# Mutating an antibody Fv against a cofactor biosynthesis protein

An arginine projected from a lysine-rich helix at the binding site of the target, the dinitrogenase iron-molybdenum cofactor biosynthesis protein of a Spirochaetota bacterium. Nothing here was measured: all structures and binding effects were computational predictions.

Target sequence: MNQQRNGLILAIATDDEKHFIKRHFGDARSYLIYQIDESGWKFLKKVKNNSEEEKMHADPVKARSISEILKEEGVQVLASKVFGPNIKRMIKKFACILVHEETIELGLDNLKLNYSVILERWKQGSERKPLKV

Starting Fv: VH: EVQLVQSGAEVKKPGSSVKVSCKASGYTYSFLAIHWVRQAPGQSLEWIGYIALFSGETDYNQKFKNRATLTVDNPTNTAYMELSSLRSEDTAFYYCVNDQDHLQYWGQGTLVTVSS VL: DIQLTQSPSTLSASVGDRVTITCRASESLYKDLEDLLTWFQQKPGKAPKLLMYAGSNLASGVPSRFSGSGSGTEFTLTISSLQPDDFATYYCQQDVSDYWSFGQGTKVEVK

Backbone model:
Amino acid sequence: MNQQRNGLILAIATDDEKHFIKRHFGDARSYLIYQIDESGWKFLKKVKNNSEEEKMHADPVKARSISEILKEEGVQVLASKVFGPNIKRMIKKFACILVHEETIELGLDNLKLNYSVILERWKQGSERKPLKV
Amino acid sequence: EVQLVQSGAEVKKPGSSVKVSCKASGYTYSFLAIHWVRQAPGQSLEWIGYIALFSGETDYNQKFKNRATLTVDNPTNTAYMELSSLRSEDTAFYYCVNDQDHLQYWGQGTLVTVSS
Amino acid sequence: DIQLTQSPSTLSASVGDRVTITCRASESLYKDLEDLLTWFQQKPGKAPKLLMYAGSNLASGVPSRFSGSGSGTEFTLTISSLQPDDFATYYCQQDVSDYWSFGQGTKVEVK
């Protein structure tokens, strides 16, 4: 696990790697993972959404949801324009941040500007509430 | 701790529309969803759709996608379900449901009767 | 779409009987280390009441004579000793996908 003292690991749900999806966070084709702090962000990797293929796995007990996959990647924060009803479970594992920007680049700019409140929301643990920025 | 109070029963003609309200009280849970479910007399439960109160996002059962509209008025904590082009088959109890992890709060139900 | 099939559709029983209701899903309801199946009780003219969540957990205020078991695609609701208050219709519901679905119901009637 690569962890940094002053950074957060963030996932963004996207179909085209340029825009936030307008559907449930869990329904995106892929997830872009960034490290972010108050000074900027760094792209880390892309994770494909294989949730349907995971359900078809021969051993369904070992099938992984997208939230488990992102947790294994060290993700702490989810940013999206949309969170569906599954937010009730996601807020227990992640800080969930609602953004209004259309593009990921503009969204990342806003997330950077709000880094301190996002960090405090992450630190609240399983009792955290989602945050609009 | 959440209470959902729905508007009263309605009698409608075929082809008209109905708008059922669902006022939530006793909380600060605007970040969760309201689902809408209906039940025709003597029949099983049927999911209509949801509105995510935090984001305003909606999605619908394909059966209702072109006739149902879910909205919310955040200042009054009131969700609405509007169903258009009513038919006799739409006669049912309509419920709003606030879905929290491992907890669900149901409104008391609103009977909508569609008859000529 | 995840289809839920309950059996039996109707069950006649007496006070004190052990009652078992099953719910079978068309695909696994296991997600995030939980089986996301919910049981409801409904009496005539009333909204459904939450009975059990995540397959086997009692909702607040539900008597311990109710229990749930099963995993993946097959789930069972059991009432160990039926009481007069338990004559009602029981539904299972899946909470795995964006689209809720419900079993067709099991009516428990006095014999």

HC and LC mark the binder's heavy and light chains, and unmarked residues belong to the target. Numbering is sequential along each chain.

## HC A33V, HC Y50W and HC D101N

HC A33 and HC Y50 rested on P85, the tyrosine also hydrogen-bonding to H24, while HC D101 formed salt bridges with R89 and K92. Under these mutations, predicted affinity moved downward. The P85 contacts survived at both positions, but the hydrogen bond and bridges vanished, and either loss could have mattered.

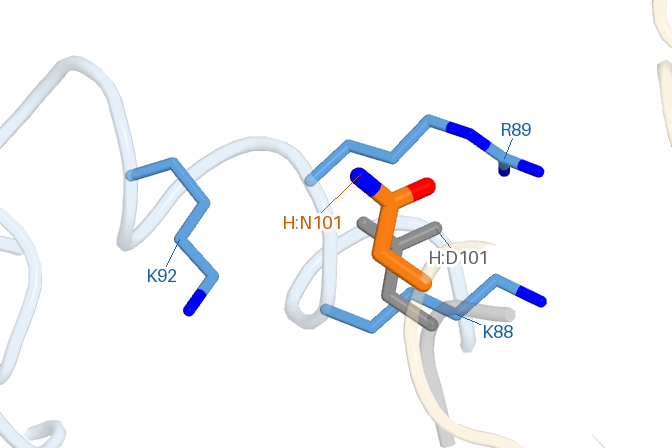
HC D101N near K88, R89 and K92, with the old side chain gray, the new one orange and target residues blue. Each close-up shows one of several predicted models, with close polar atoms joined by dashes; only those that persist from model to model count as bonds in the text.

## LC D32E

LC D32 hydrogen-bonded to S65 and paired with K93, close to the like-charged E68. What the mutation produced was essentially unaltered predicted binding. Glutamate kept both partners, suggesting that either acid could serve. The starting design remained the running best.

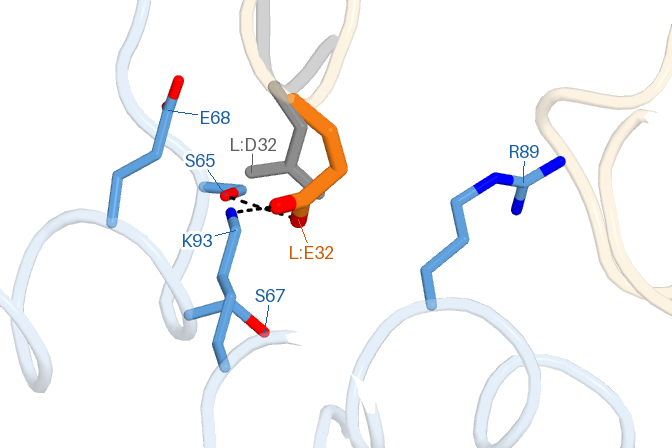
LC D32E near S65, E68 and K93.

## HC Y50D, LC D32T and LC D95Q

HC Y50 touched H24 and P85, LC D32 engaged S65 and K93, and LC D95 bridged to K88 and R89. This variant showed far poorer predicted binding. It could not be placed reliably on the target, perhaps because several anchors were removed at once.

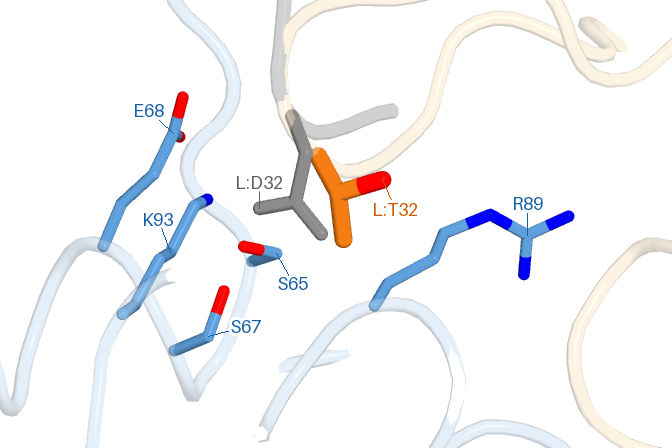
LC D32T laid onto the earlier design's pose, near S65, E68 and K93.

## LC V96Y

LC V96 had no lasting target contact. Grafting tyrosine onto the running best improved its predicted grip, and the mutation was kept. The larger side chain only grazed K55, too little to explain the gain clearly.

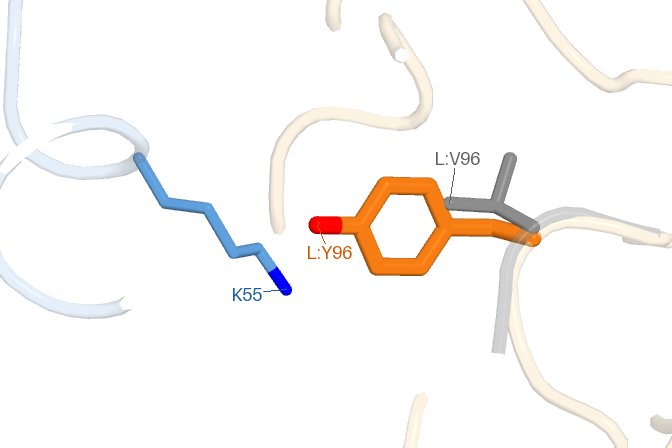
LC V96Y beside K55.

## HC S55Y

HC S55 hydrogen-bonded to the F83 backbone and leaned on L98. Following the mutation, computed affinity decreased. Tyrosine retained L98 but lost the bond, and neighbouring HC F54 lost its backbone hydrogen bond to K132. The ring was probably too bulky to place its hydroxyl where serine's had been.

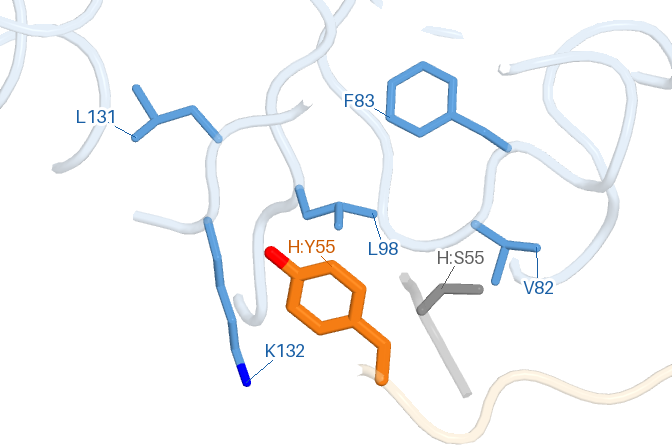
HC S55Y near F83, L98 and K132.

## LC L36D

LC L36 lay against R89. Under this mutation, predicted affinity moved sharply downward, even though aspartate and nearby LC E34 both gained salt bridges to R89. Leucine may have suited the arginine's nonpolar stem, whereas a partly buried acid must shed water, a cost that salt bridges do not always repay.

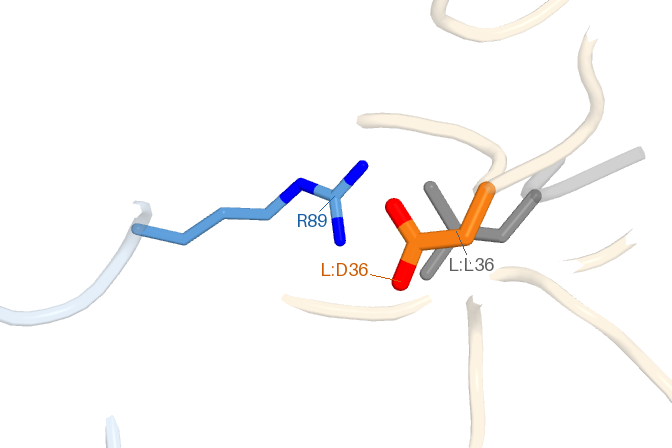
LC L36D beside R89.

## HC D101L, LC Y96V and LC D98N

HC D101 bridged to R89 and K92, LC Y96 brushed K55, and LC D98 hydrogen-bonded to H24. What the trio produced was weaker predicted binding. Leucine kept contact without the bridges, asparagine preserved the H24 bond, and valine fell short of K55. Undoing the earlier tyrosine gain plausibly contributed.

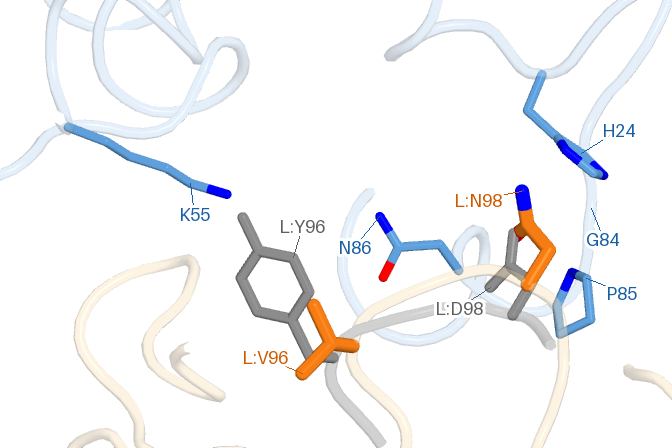
LC D98N and LC Y96V near H24, K55 and P85.

## HC F31Y

HC F31 sat against I91, K129 and P130. The tyrosine variant showed better predicted binding and became the running best. Its ring stayed on I91 and P130 without a new hydrogen bond, so the contacts left the gain unexplained.

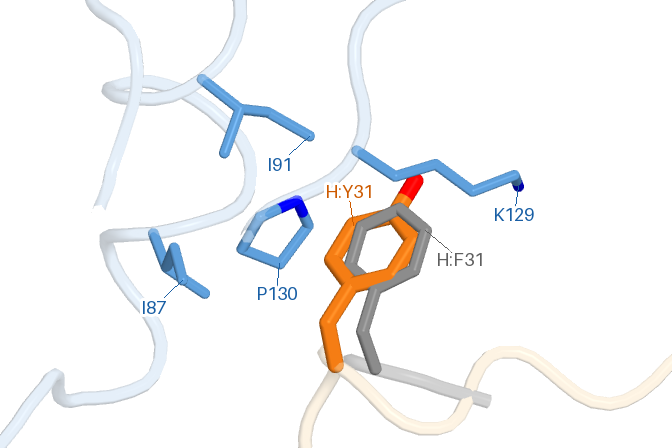
HC F31Y near I91, K129 and P130.

## HC F54M and LC L36Q

HC F54 nestled among F83, I87, L98 and P130 through K132, while LC L36 covered R89. Grafting on both mutations greatly loosened the modelled grip. Methionine lost F83, I87 and L131, and glutamine exchanged packing for a hydrogen bond to R89. Reduced nonpolar contact at either site could have been responsible.

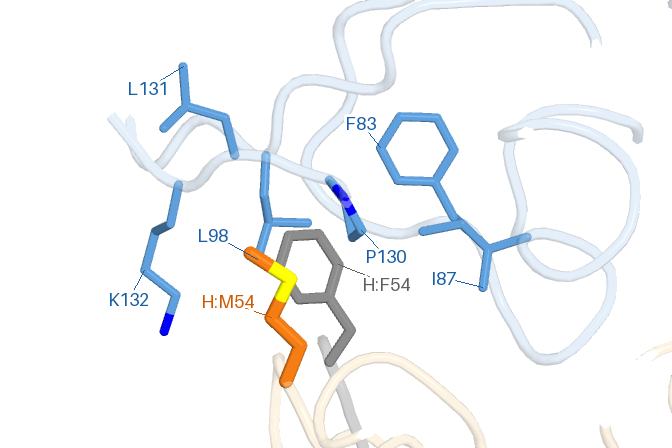
HC F54M near F83, I87, L98 and L131.

## HC A52L, HC E57Q and HC D101L

HC A52 touched G84, HC E57 hydrogen-bonded to H24, and HC D101 paired with R89 and K92. Predicted affinity increased, and all three mutations were carried forward. HC L52 additionally reached F83, HC Q57 hydrogen-bonded to the K81 and F83 backbone, and HC L101 rested on K92. A closer fit around the F83 loop may have outweighed the lost bridges, though no mutation was isolated.

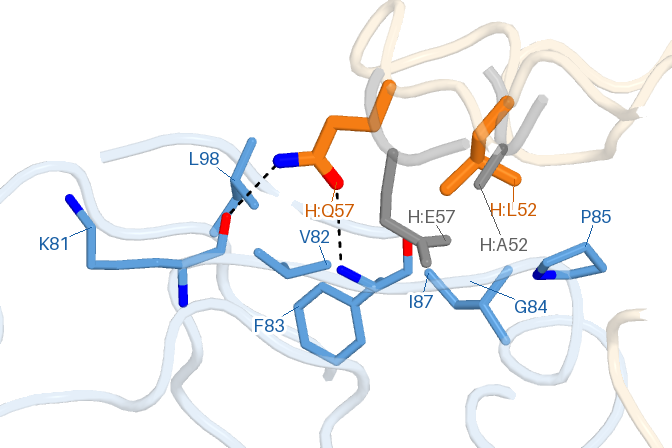
HC E57Q and HC A52L near K81, F83 and G84.

## HC L101E

HC L101 leaned on K92. Under this mutation, predicted affinity hardly moved, and leucine stayed. Glutamate merely skimmed K88, R89 and K92, so any charge attraction may only have offset the lost packing.

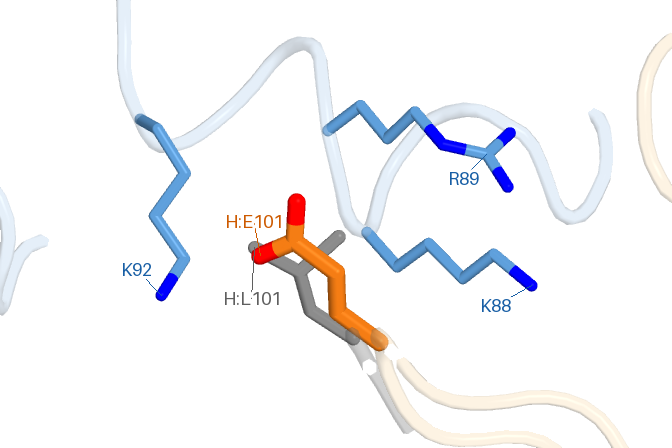
HC L101E near K88, R89 and K92.

## HC Y31F, HC H35D and HC L52F

HC Y31 contacted I91, K129 and P130, HC H35 met P85, and HC L52 lay on F83 and G84. What these mutations produced was much weaker predicted binding. No dependable pose emerged. Crowding by HC F52 or an acid beside P85 might have compounded the loss of tyrosine.

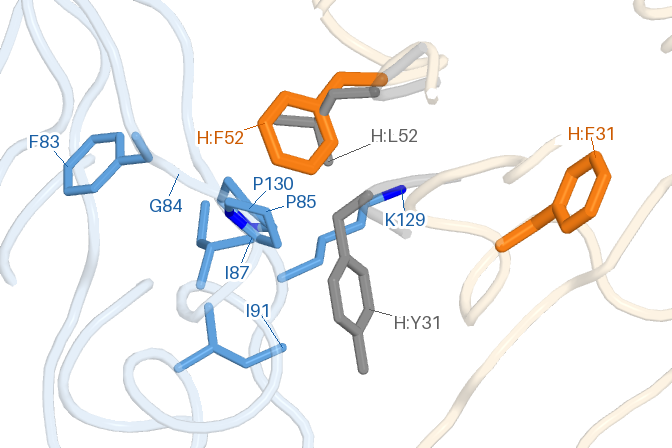
HC L52F and HC Y31F near F83, G84, I91 and P130.

## HC S55N and LC L36F

HC S55 by then only brushed L98 and K132, while LC L36 still met R89. The variant showed far poorer computed binding. Asparagine made no stable contact, and phenylalanine stayed on R89, but HC packing on F83, P85 and I87 thinned. Either larger side chain may have shifted the fit.

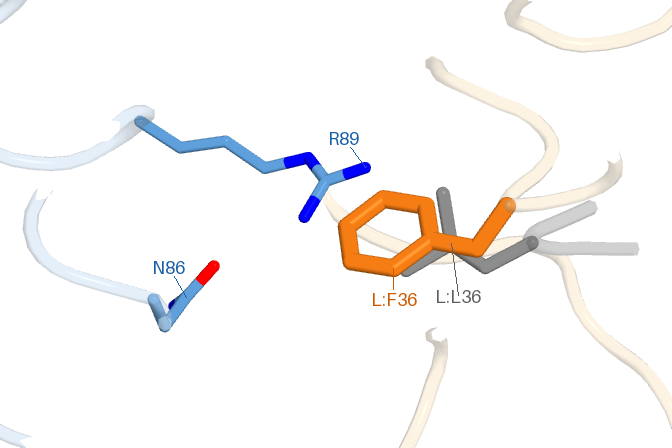
LC L36F near N86 and R89.

## HC L32D and LC L33K

HC L32 touched K88, and LC L33 had no regular target partner. Grafting on this pair improved the predicted grip, giving a new running best. Aspartate made no persistent contact and lysine just reached E68, while HC Y31 and HC L101 settled onto K88. Longer-range charge complementarity possibly helped, but the two effects could not be separated.

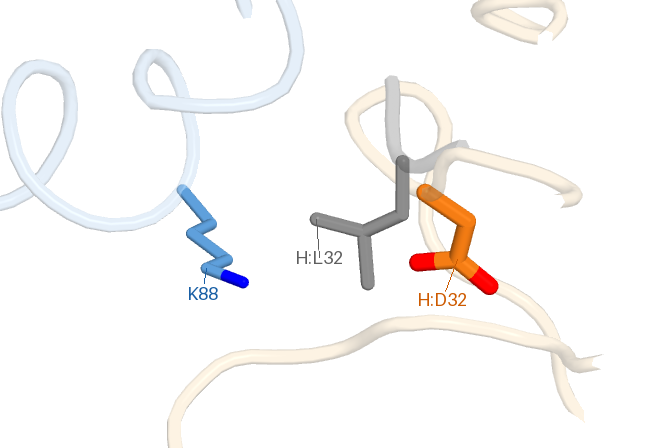
HC L32D near K88.

## LC D32T and LC L36D

LC D32 bonded with S65 and K93, and LC L36 pressed against R89. Following these mutations, predicted affinity decreased. Threonine kept only a contact with E68, and aspartate again bridged to R89. Nearby LC contacts with K55, V61 and S65 disappeared, suggesting a less well seated loop.

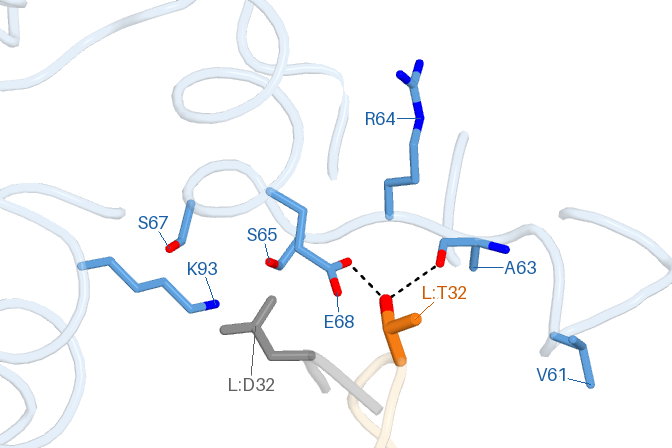
LC D32T near S65, E68 and K93.

## HC Y29L, HC S30D and LC K31S

HC Y29 lacked a consistent contact, HC S30 grazed K129 and P130, and LC K31 rested on S65. Under these mutations, predicted affinity stayed about level, and the running best stood. Neither new HC residue engaged the target, and serine brushed S65, as might be expected of peripheral positions.

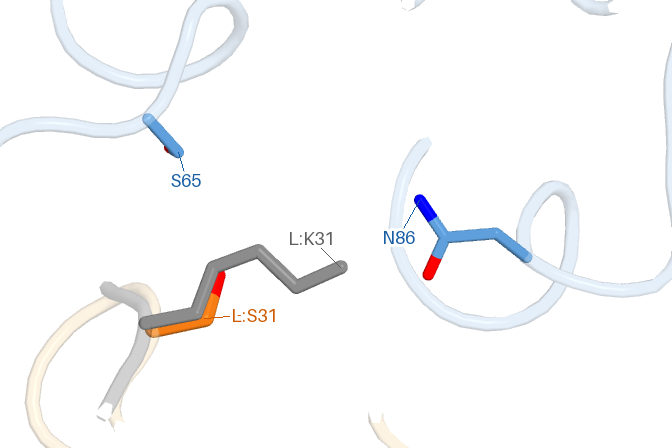
LC K31S near S65 and N86.

## The resulting design and the target's preferences

The overall best carried HC F31Y, HC L32D, HC A52L, HC E57Q, HC D101L, LC L33K and LC V96Y. It was predicted to bind far better than the start, with a confidently modelled interface.

Final Fv: VH: EVQLVQSGAEVKKPGSSVKVSCKASGYTYSYDAIHWVRQAPGQSLEWIGYILLFSGQTDYNQKFKNRATLTVDNPTNTAYMELSSLRSEDTAFYYCVNDQLHLQYWGQGTLVTVSS VL: DIQLTQSPSTLSASVGDRVTITCRASESLYKDKEDLLTWFQQKPGKAPKLLMYAGSNLASGVPSRFSGSGSGTEFTLTISSLQPDDFATYYCQQDYSDYWSFGQGTKVEVK

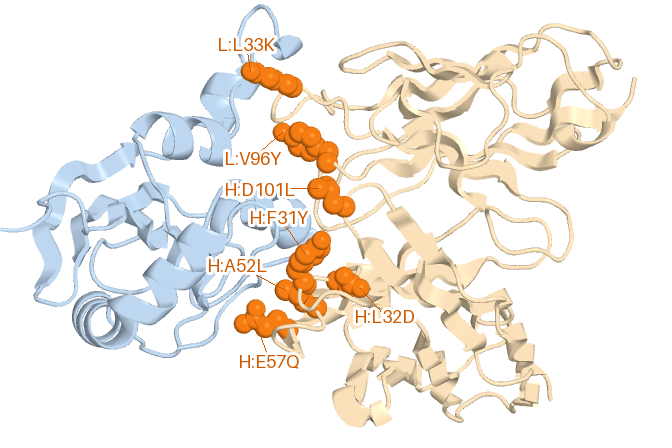
The final complex, with the target pale blue, the binder pale orange and side chains differing from the start as orange spheres.

The predictions favored nonpolar packing beside selected charge pairs. Aromatic HC Y31 covered I91 and P130, HC F54 lay across the L98 patch, and HC Y50 met P85 alongside HC A33 and HC H35. Around F83, they favored aliphatic HC L52 and the amide of HC Q57, introduced together with HC L101, where glutamate served about as well. Acids at HC 99, LC 95 and LC 32 paired with the basic helix at K88, R89 and K93, LC D98 held H24, and tyrosine was preferred to valine at LC 96.

The predictions disfavored a bulky ring at HC 55, and combinations that placed acids at HC 35 or HC 50 or removed the HC F54 ring. Every variant replacing LC L36 was also predicted to bind less well, although only aspartate was tested alone: at that position, R89 appeared to prefer leucine to another opposite charge.